Interviewer: The target is Immunity protein 22 from Bacillota, with this sequence: MKTYYVWIGTFEECDFEEYWDNETYENETELWKKGQRAKPGEDLKCGFCKEMGLEEFDKKDFWFSVRTSLCNTRELAKDYIADLDEFERKCKEKGILEGNVIWGVSVDDFPDLEPEACGSMAYVGEVEC

The starting minibinder is: SKEKLRKLDKIAEILYRKFGIRIKLDDETGDIEYSLHEPGVDPKMDFSEIPNDPEYKKLMKELKEIFKEYVKELKEENQ

Co-folded model of the target and the binder:
């Protein structure tokens, strides 16, 4: 059982890939480090990395689930969160009622992350999964 | 139709095997869930670098089109 920073959000389907996929920025950064390309601009970062101020983000350090429909928070979390009653309580305290995306990032791999800096998704808390 | 179900199963198998994407289909609501990794399990697959792959995008598009038609068929059969 691991602890994750967990967010809930609402994205049109194609927009979520641009939110989490930092591959283009990271590839251009490697070419810059080798002297083969100019330093890439911040506009090439995925949405999450822009918001969190990250230069890189290993895809192995996160998980997500996306629905094509809006769901209540319990339905989004049901297969992913260990204590659904506590999760739902945290969501209600923050006024988080529904979404179509639930997204988790490893606390152990990002111990200094500032999860409230995320403007595109509603931060629920540190959650055991 | 059974043919559409077989196509959906085949596409979902490829998405999982090549890209690590799990697909869950709800034929009552028409909802599709797609997910990457599972919390609490160490990811051992090294395919996270493939999400912009043209084959992935093509398969996702086909899955959505076939499932939409399948759900429409089911609703017409219940009329």
């Amino acid at each position: 059982m691991k602890t994750y920073y967990v967010w809930i959000g609402t994205f049109e389907e194609c927009d979520f890939e641009e939110y989490w996929d930092n591959e283009t920025y990271e590839n251009e950064t490697e070419l810059w480090k080798k002297g083969q390309r100019a330093k890439p601009g911040e506009d090439l970062k995925c949405g999450f990395c822009k918001e969190m101020g990250l230069e890189e983000f290993d895809k192995k350090d996160f998980w997500f689930s996306v629905r094509t429909s809006l769901c209540n928070t319990r339905e989004l979390a049901k297969d992913y969160i260990a204590d659904l009653d506590e999760f739902e309580r945290k969501c209600k305290e923050k006024g988080i009622l529904e979404g179509n995306v639930i997204w988790g990032v490893s606390v152990d791999d990002f111990p200094d992350l500032e999860p409230e800096a995320c403007g595109s998704m509603a931060y629920v808390g540190e959650v055991e999964c | 139709s059974k043919e559409k179900l077989r196509k959906l199963d085949k596409i979902a198998e490829i998405l999982y095997r090549k890209f690590g994407i799990r697909i869950k289909l709800d034929d009552e609501t028409g909802d599709i869930e797609y997910s990457l990794h599972e919390p609490g399990v160490d990811p051992k697959m090294d395919f996270s670098e493939i999400p912009n792959d043209p084959e992935y995008k093509k398969l996702m598009k086909e899955l959505k089109e076939i499932f939409k038609e399948y759900v429409k068929e089911l609703k017409e059969e219940n009329q």

Designer: All structures and binding outcomes here are computational estimates, not measurements.

Interviewer: What happens with D31A and S35A in the binder's second strand?

Designer: The variant is a poorer predicted binder than the start. D31 forms a salt bridge with target R67 and hydrogen bonds with target T68 and S69, whereas alanine only grazes them. A35 still packs against target S65 but cannot hydrogen-bond to target Y80. Either loss of polar contacts could be responsible.

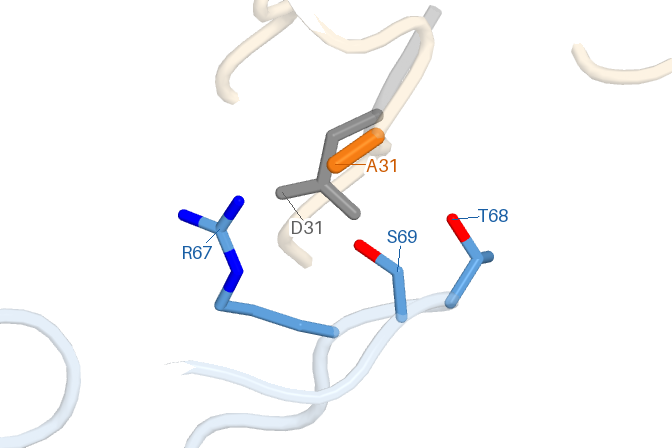
D31A beside target R67, T68 and S69, with the old side chain gray, the new one orange and target residues blue. Each close-up shows one of several predicted models, with close polar atoms joined by dashes; the description keeps to bonds found in a majority of the models.

Interviewer: What about E33D with Y34I, on the same strand?

Designer: The modelled interface deteriorates sharply, leaving no reliable placement for the binder. E33 normally reaches target S65, R67 and Y80, while Y34 rests against target E13 and V66. A shorter acid and the loss of a ring may both spoil that fit.

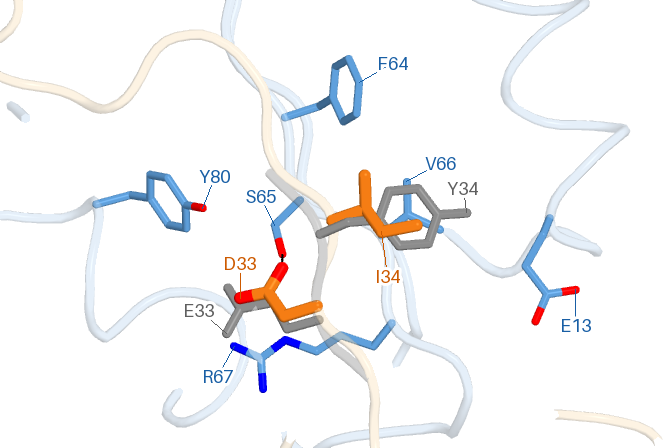
E33D and Y34I, with target E13, S65, V66, R67 and Y80.

Interviewer: And I32L with L36P?

Designer: This is expected to be a weaker binder than the start, and its position on the target is uncertain. Binder I32 and L36 make backbone hydrogen bonds with target T68 and F64, respectively. Proline lacks an amide hydrogen and restricts the backbone, so it may disrupt that pairing, though I32L could contribute.

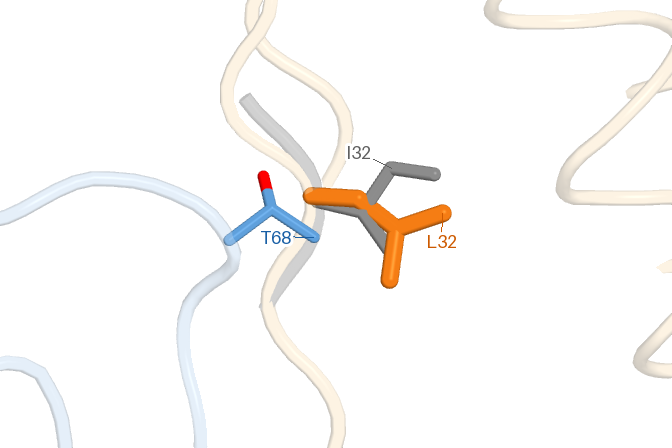
I32L next to target T68.

Interviewer: What does K64F do in the binder's third helix?

Designer: It gives a better predicted binder and becomes the current lead. The lysine's salt bridge with target E13 goes, and phenylalanine lies against target E13 and C14. Packing by the ring seems to outweigh both the charge pair and a lost hydrogen bond between binder S35 and target Y80.

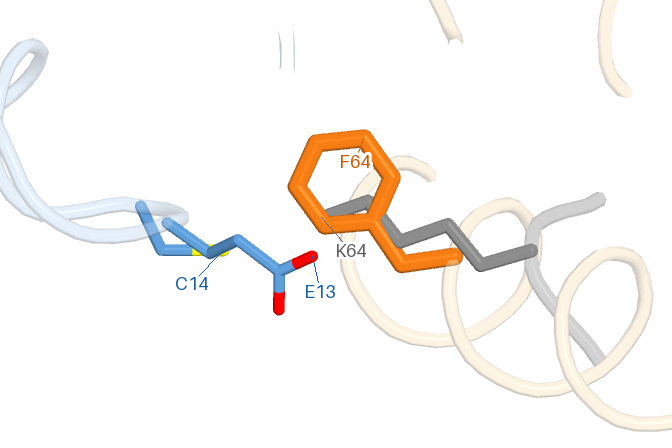
K64F beside target E13 and C14.

Interviewer: How does the current lead respond to K2E and F47Y?

Designer: The modelled interface improves, and both are kept. In the second helix, F47 only brushes target K59, whereas tyrosine packs against it. Binder N52 also gains a hydrogen bond to target E23. Position 2, in the first helix, has no lasting target contact either way, so tyrosine is the likelier contributor, but neither substitution is isolated.

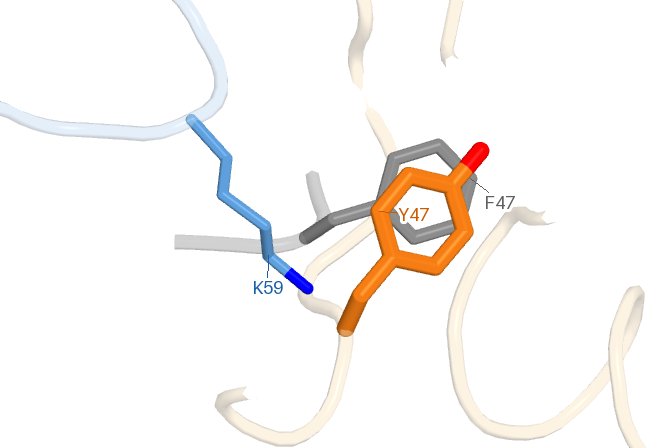
F47Y alongside target K59.

Interviewer: What comes of D31Y with H37A?

Designer: A much poorer predicted binder, with no dependable bound arrangement. Tyrosine removes the charge that pairs with target R67. Alanine removes a loop histidine that hydrogen-bonds to the backbone of target K59 and F62 and touches target K60 and W63. Losing anchors at both ends of the strand may be too much.

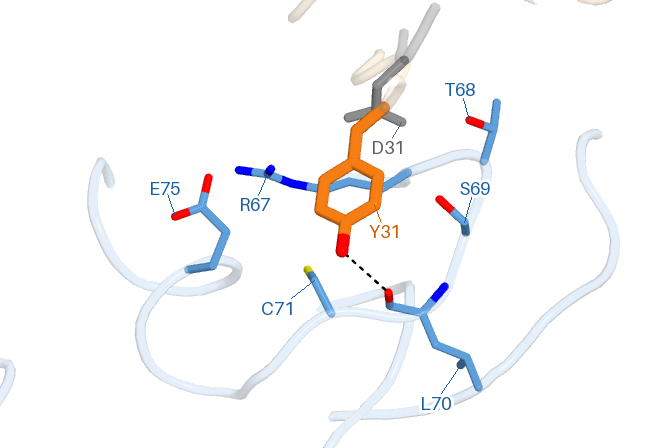
D31Y among target residues including R67, T68 and S69.

Interviewer: And E38K alone, in the loop after that strand?

Designer: The modelled interface deteriorates greatly. Glutamate has no regular partner on the target, while lysine reaches target W63, Y80 and C129. Meanwhile, binder H37 loses its packing with target W63, and binder P39 with target Y80. The lysine appears to displace its neighbours, so its new contacts may come at their expense.

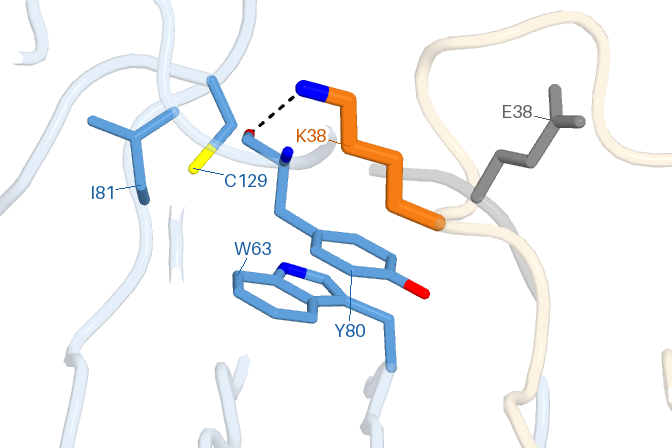
E38K with target W63, Y80, I81 and C129.

Interviewer: What about L5A in the first helix?

Designer: The variant is expected to be a much weaker binder. Neither residue has a consistent target contact, so direct interactions do not explain it. Binder P51 and N52 lose contacts with target D21 and E23, respectively, which could mean that leucine supports the binder's own fold.

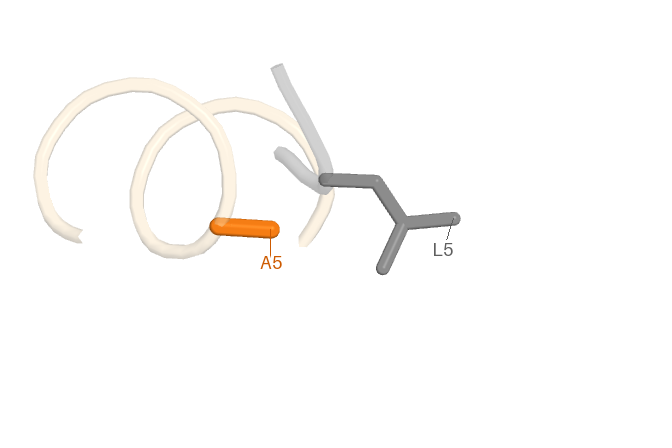
L5A, with no target residue near enough to be drawn.

Interviewer: How do L36G and P51I fare together?

Designer: They make a better predicted binder, which becomes the current lead. In the second helix, P51 touches only target D21, while isoleucine spans target E17, W20 and D21. Binder Y47 also gains packing against that tryptophan. G36 gives up side-chain packing on target F64 but keeps the backbone hydrogen bond. Better nonpolar coverage of target W20 is a plausible reason, although glycine's flexibility may help too.

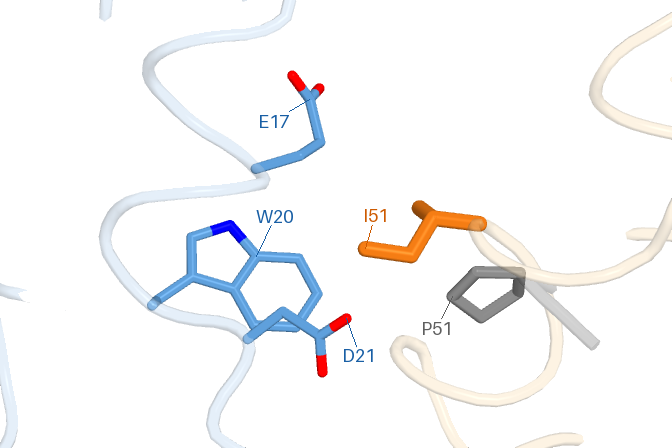
P51I near target E17, W20 and D21, with the old binder laid onto the new pose.

Interviewer: What follows from K24V and Y47L?

Designer: The modelled interface deteriorates. In the first strand, valine loses the salt bridge that K24 makes with target D79. L47 touches the same target aromatics as tyrosine now does, W20, F62 and F64, but may fill the space less well. The two effects cannot be separated here.

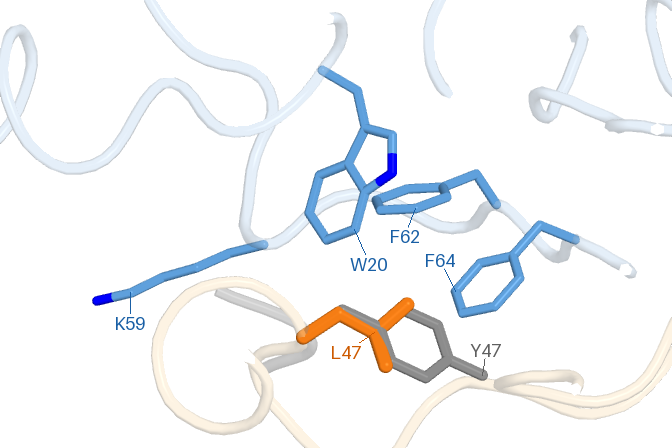
Y47L amid target W20, K59, F62 and F64.

Interviewer: And K24R with Y34H?

Designer: Predicted binding is about the same, so the current lead stays. Arginine preserves the salt bridge with target D79, though it approaches the positive target residues R67 and K78. Histidine keeps tyrosine's hydrogen bond to target E17 and its contacts with target V66, while losing packing on target E17 and F64. Both seem to preserve enough of the original chemistry.

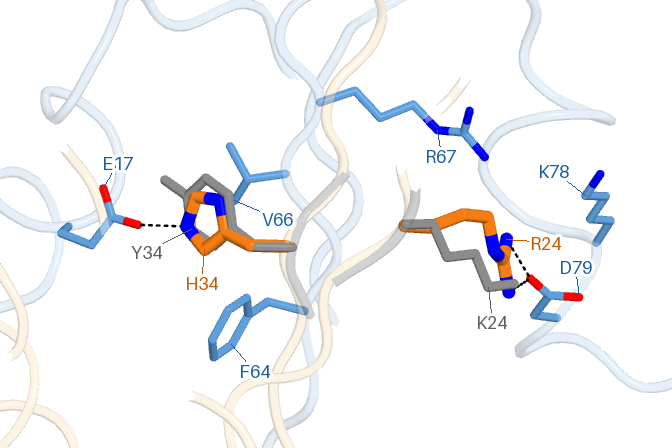
Y34H and K24R, with target E17, F64, V66, R67, K78 and D79.

Interviewer: What about E33Q and F64V in the binder?

Designer: The modelled interface is about as good as before, and neither is adopted. Glutamine keeps the hydrogen bond to target S65 and replaces the salt bridge to target R67 with a hydrogen bond, suggesting that reach matters more than charge. Binder F64, by now resting on target T68, loses that contact as valine, with no evident cost to the pair.

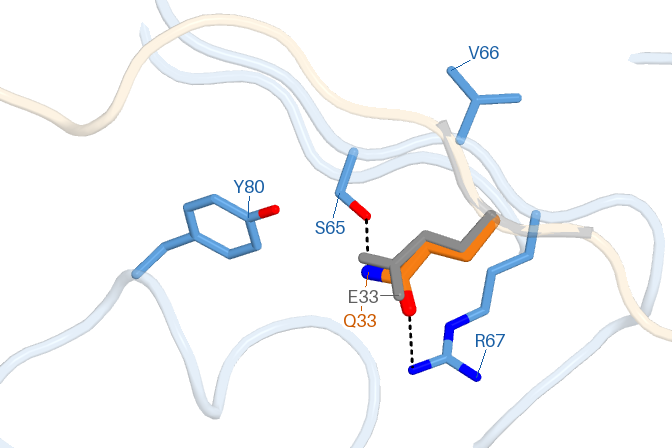
E33Q beside target S65, V66, R67 and Y80.

Interviewer: Suppose the binder takes Y34E and F64I instead?

Designer: That is expected to be a weaker binder. E34 keeps the backbone pairing with target V66 but loses the ring's packing and the hydrogen bond to target E17, itself an acid. Binder I64 scarcely reaches target E13. Since valine seems tolerated at binder position 64, Y34E is the likelier cause.

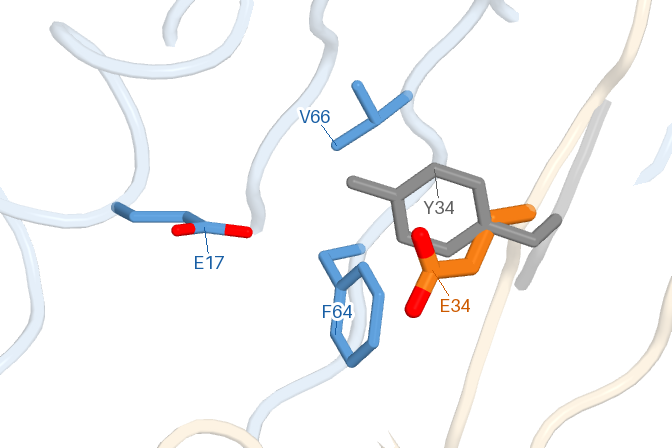
Y34E near target E17, F64 and V66.

Interviewer: What happens when Y34I is paired with P39F?

Designer: The modelled interface deteriorates markedly, and the binder shifts. I34 still packs against target F64 and V66 but loses target E17. Loop residue P39 nestles among target Y4, W63, Y80 and C129, whereas phenylalanine finds no stable contact. That site may need proline's compact, rigid shape, though both substitutions could matter.

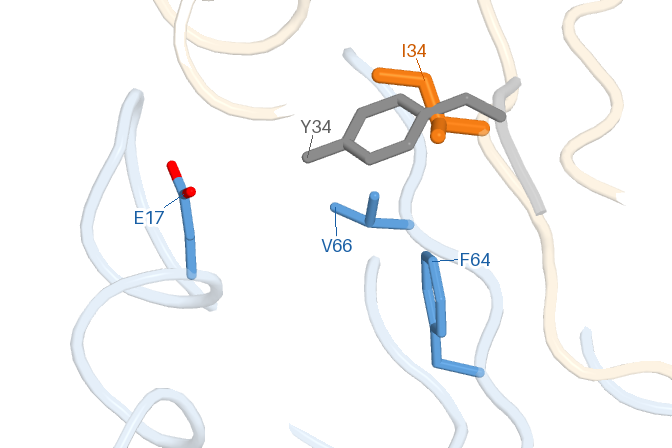
Y34I with target E17, F64 and V66.

Interviewer: And D31Y with I32W?

Designer: This is a far poorer predicted binder. W32 keeps the backbone bonds to target T68 and adds packing there. Y31 leans on target S69, but aspartate's salt bridge and hydrogen bonds are gone. Added bulk apparently cannot replace that polar network.

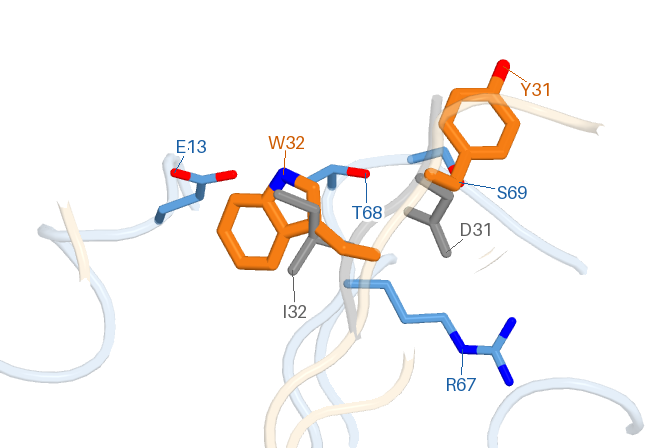
D31Y and I32W, with target E13, R67, T68 and S69.

Interviewer: What does S48E do in the second helix?

Designer: A much weaker binder is expected. Serine hydrogen-bonds to target D21 and K59 and sits against target E23. Glutamate loses those contacts and brings its negative charge near target E26 and D58. Repulsion and extra length probably make it a poor match for this acidic patch.

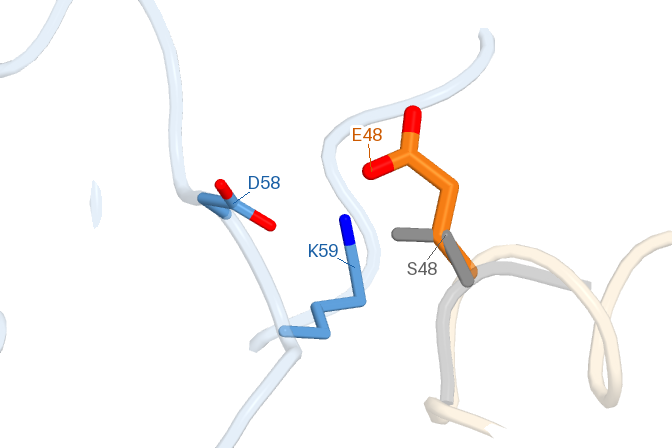
S48E near target D58 and K59, with the old binder laid onto the new pose.

Interviewer: How about E38K together with V41E?

Designer: The modelled interface improves, and both loop substitutions join the current lead. Neither original residue holds a target contact, nor does E41, and K38 only skims target D79, so the contacts explain little. This time lysine stays out of the site that binder P39 occupies. Either V41E or the intervening L36G and P51I could account for the contrast with E38K alone.

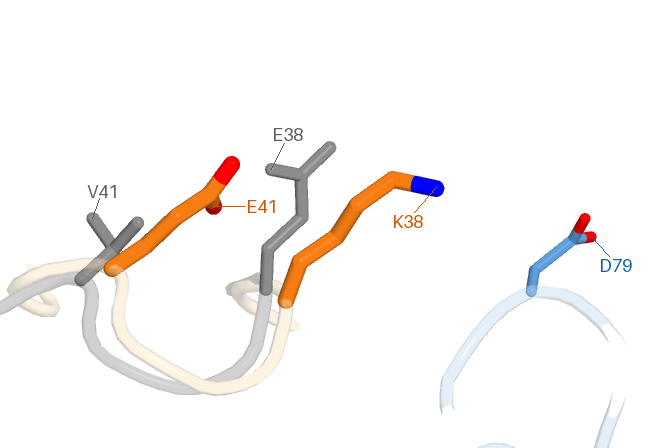
E38K and V41E, with target D79.

Interviewer: And D31Y with S35I?

Designer: The variant is a much poorer predicted binder. Y31 lies against target R67 without aspartate's salt bridge or hydrogen bonds. I35 touches target Y80 but cannot hydrogen-bond to it as serine does, and binder Y34 loses its bond to target E17. Exchanging polar interactions for packing again seems costly on this strand.

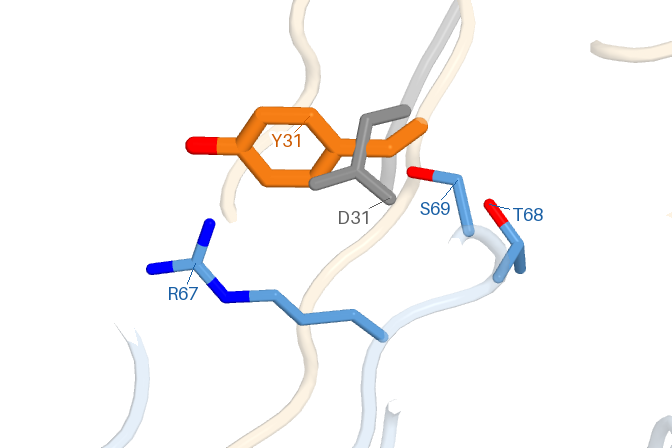
D31Y beside target R67, T68 and S69.

Interviewer: Which design comes out best overall?

Designer: The one carrying K2E, L36G, E38K, V41E, F47Y, P51I and K64F, a far better predicted binder than the start, with a confidently modelled interface. Its sequence is: SEEKLRKLDKIAEILYRKFGIRIKLDDETGDIEYSGHKPGEDPKMDYSEIINDPEYKKLMKELFEIFKEYVKELKEENQ

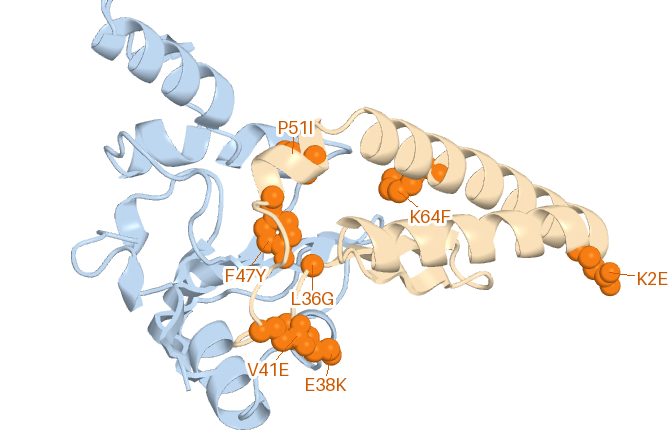
The whole final complex, with the target pale blue, the binder pale orange and side chains that differ from the start as orange spheres.

Interviewer: So what does this target want from a binder?

Designer: The predictions favor a strand whose backbone pairs with target V66 and T68. Along it, they favor aspartate at binder position 31 for target R67, T68 and S69, a long polar side chain at 33, a hydrogen-bonding ring at 34 for target E17, and serine at 35. Nearby, a positive residue at 24 suits target D79, while binder H37 and P39 fit around target W63. In the second helix, tyrosine at 47 and isoleucine at 51 cover target W20, and the small polar S48 and N52 suit the neighbouring acids. Phenylalanine at binder position 64 helps initially but later seems dispensable.

The predictions argue against glutamate at 48, trimming binder L5 to alanine, and crowding binder P39. They also disfavor variants that remove the aspartate at 31, lose the ring at 34 or put proline at 36, although those lessons rest on paired substitutions.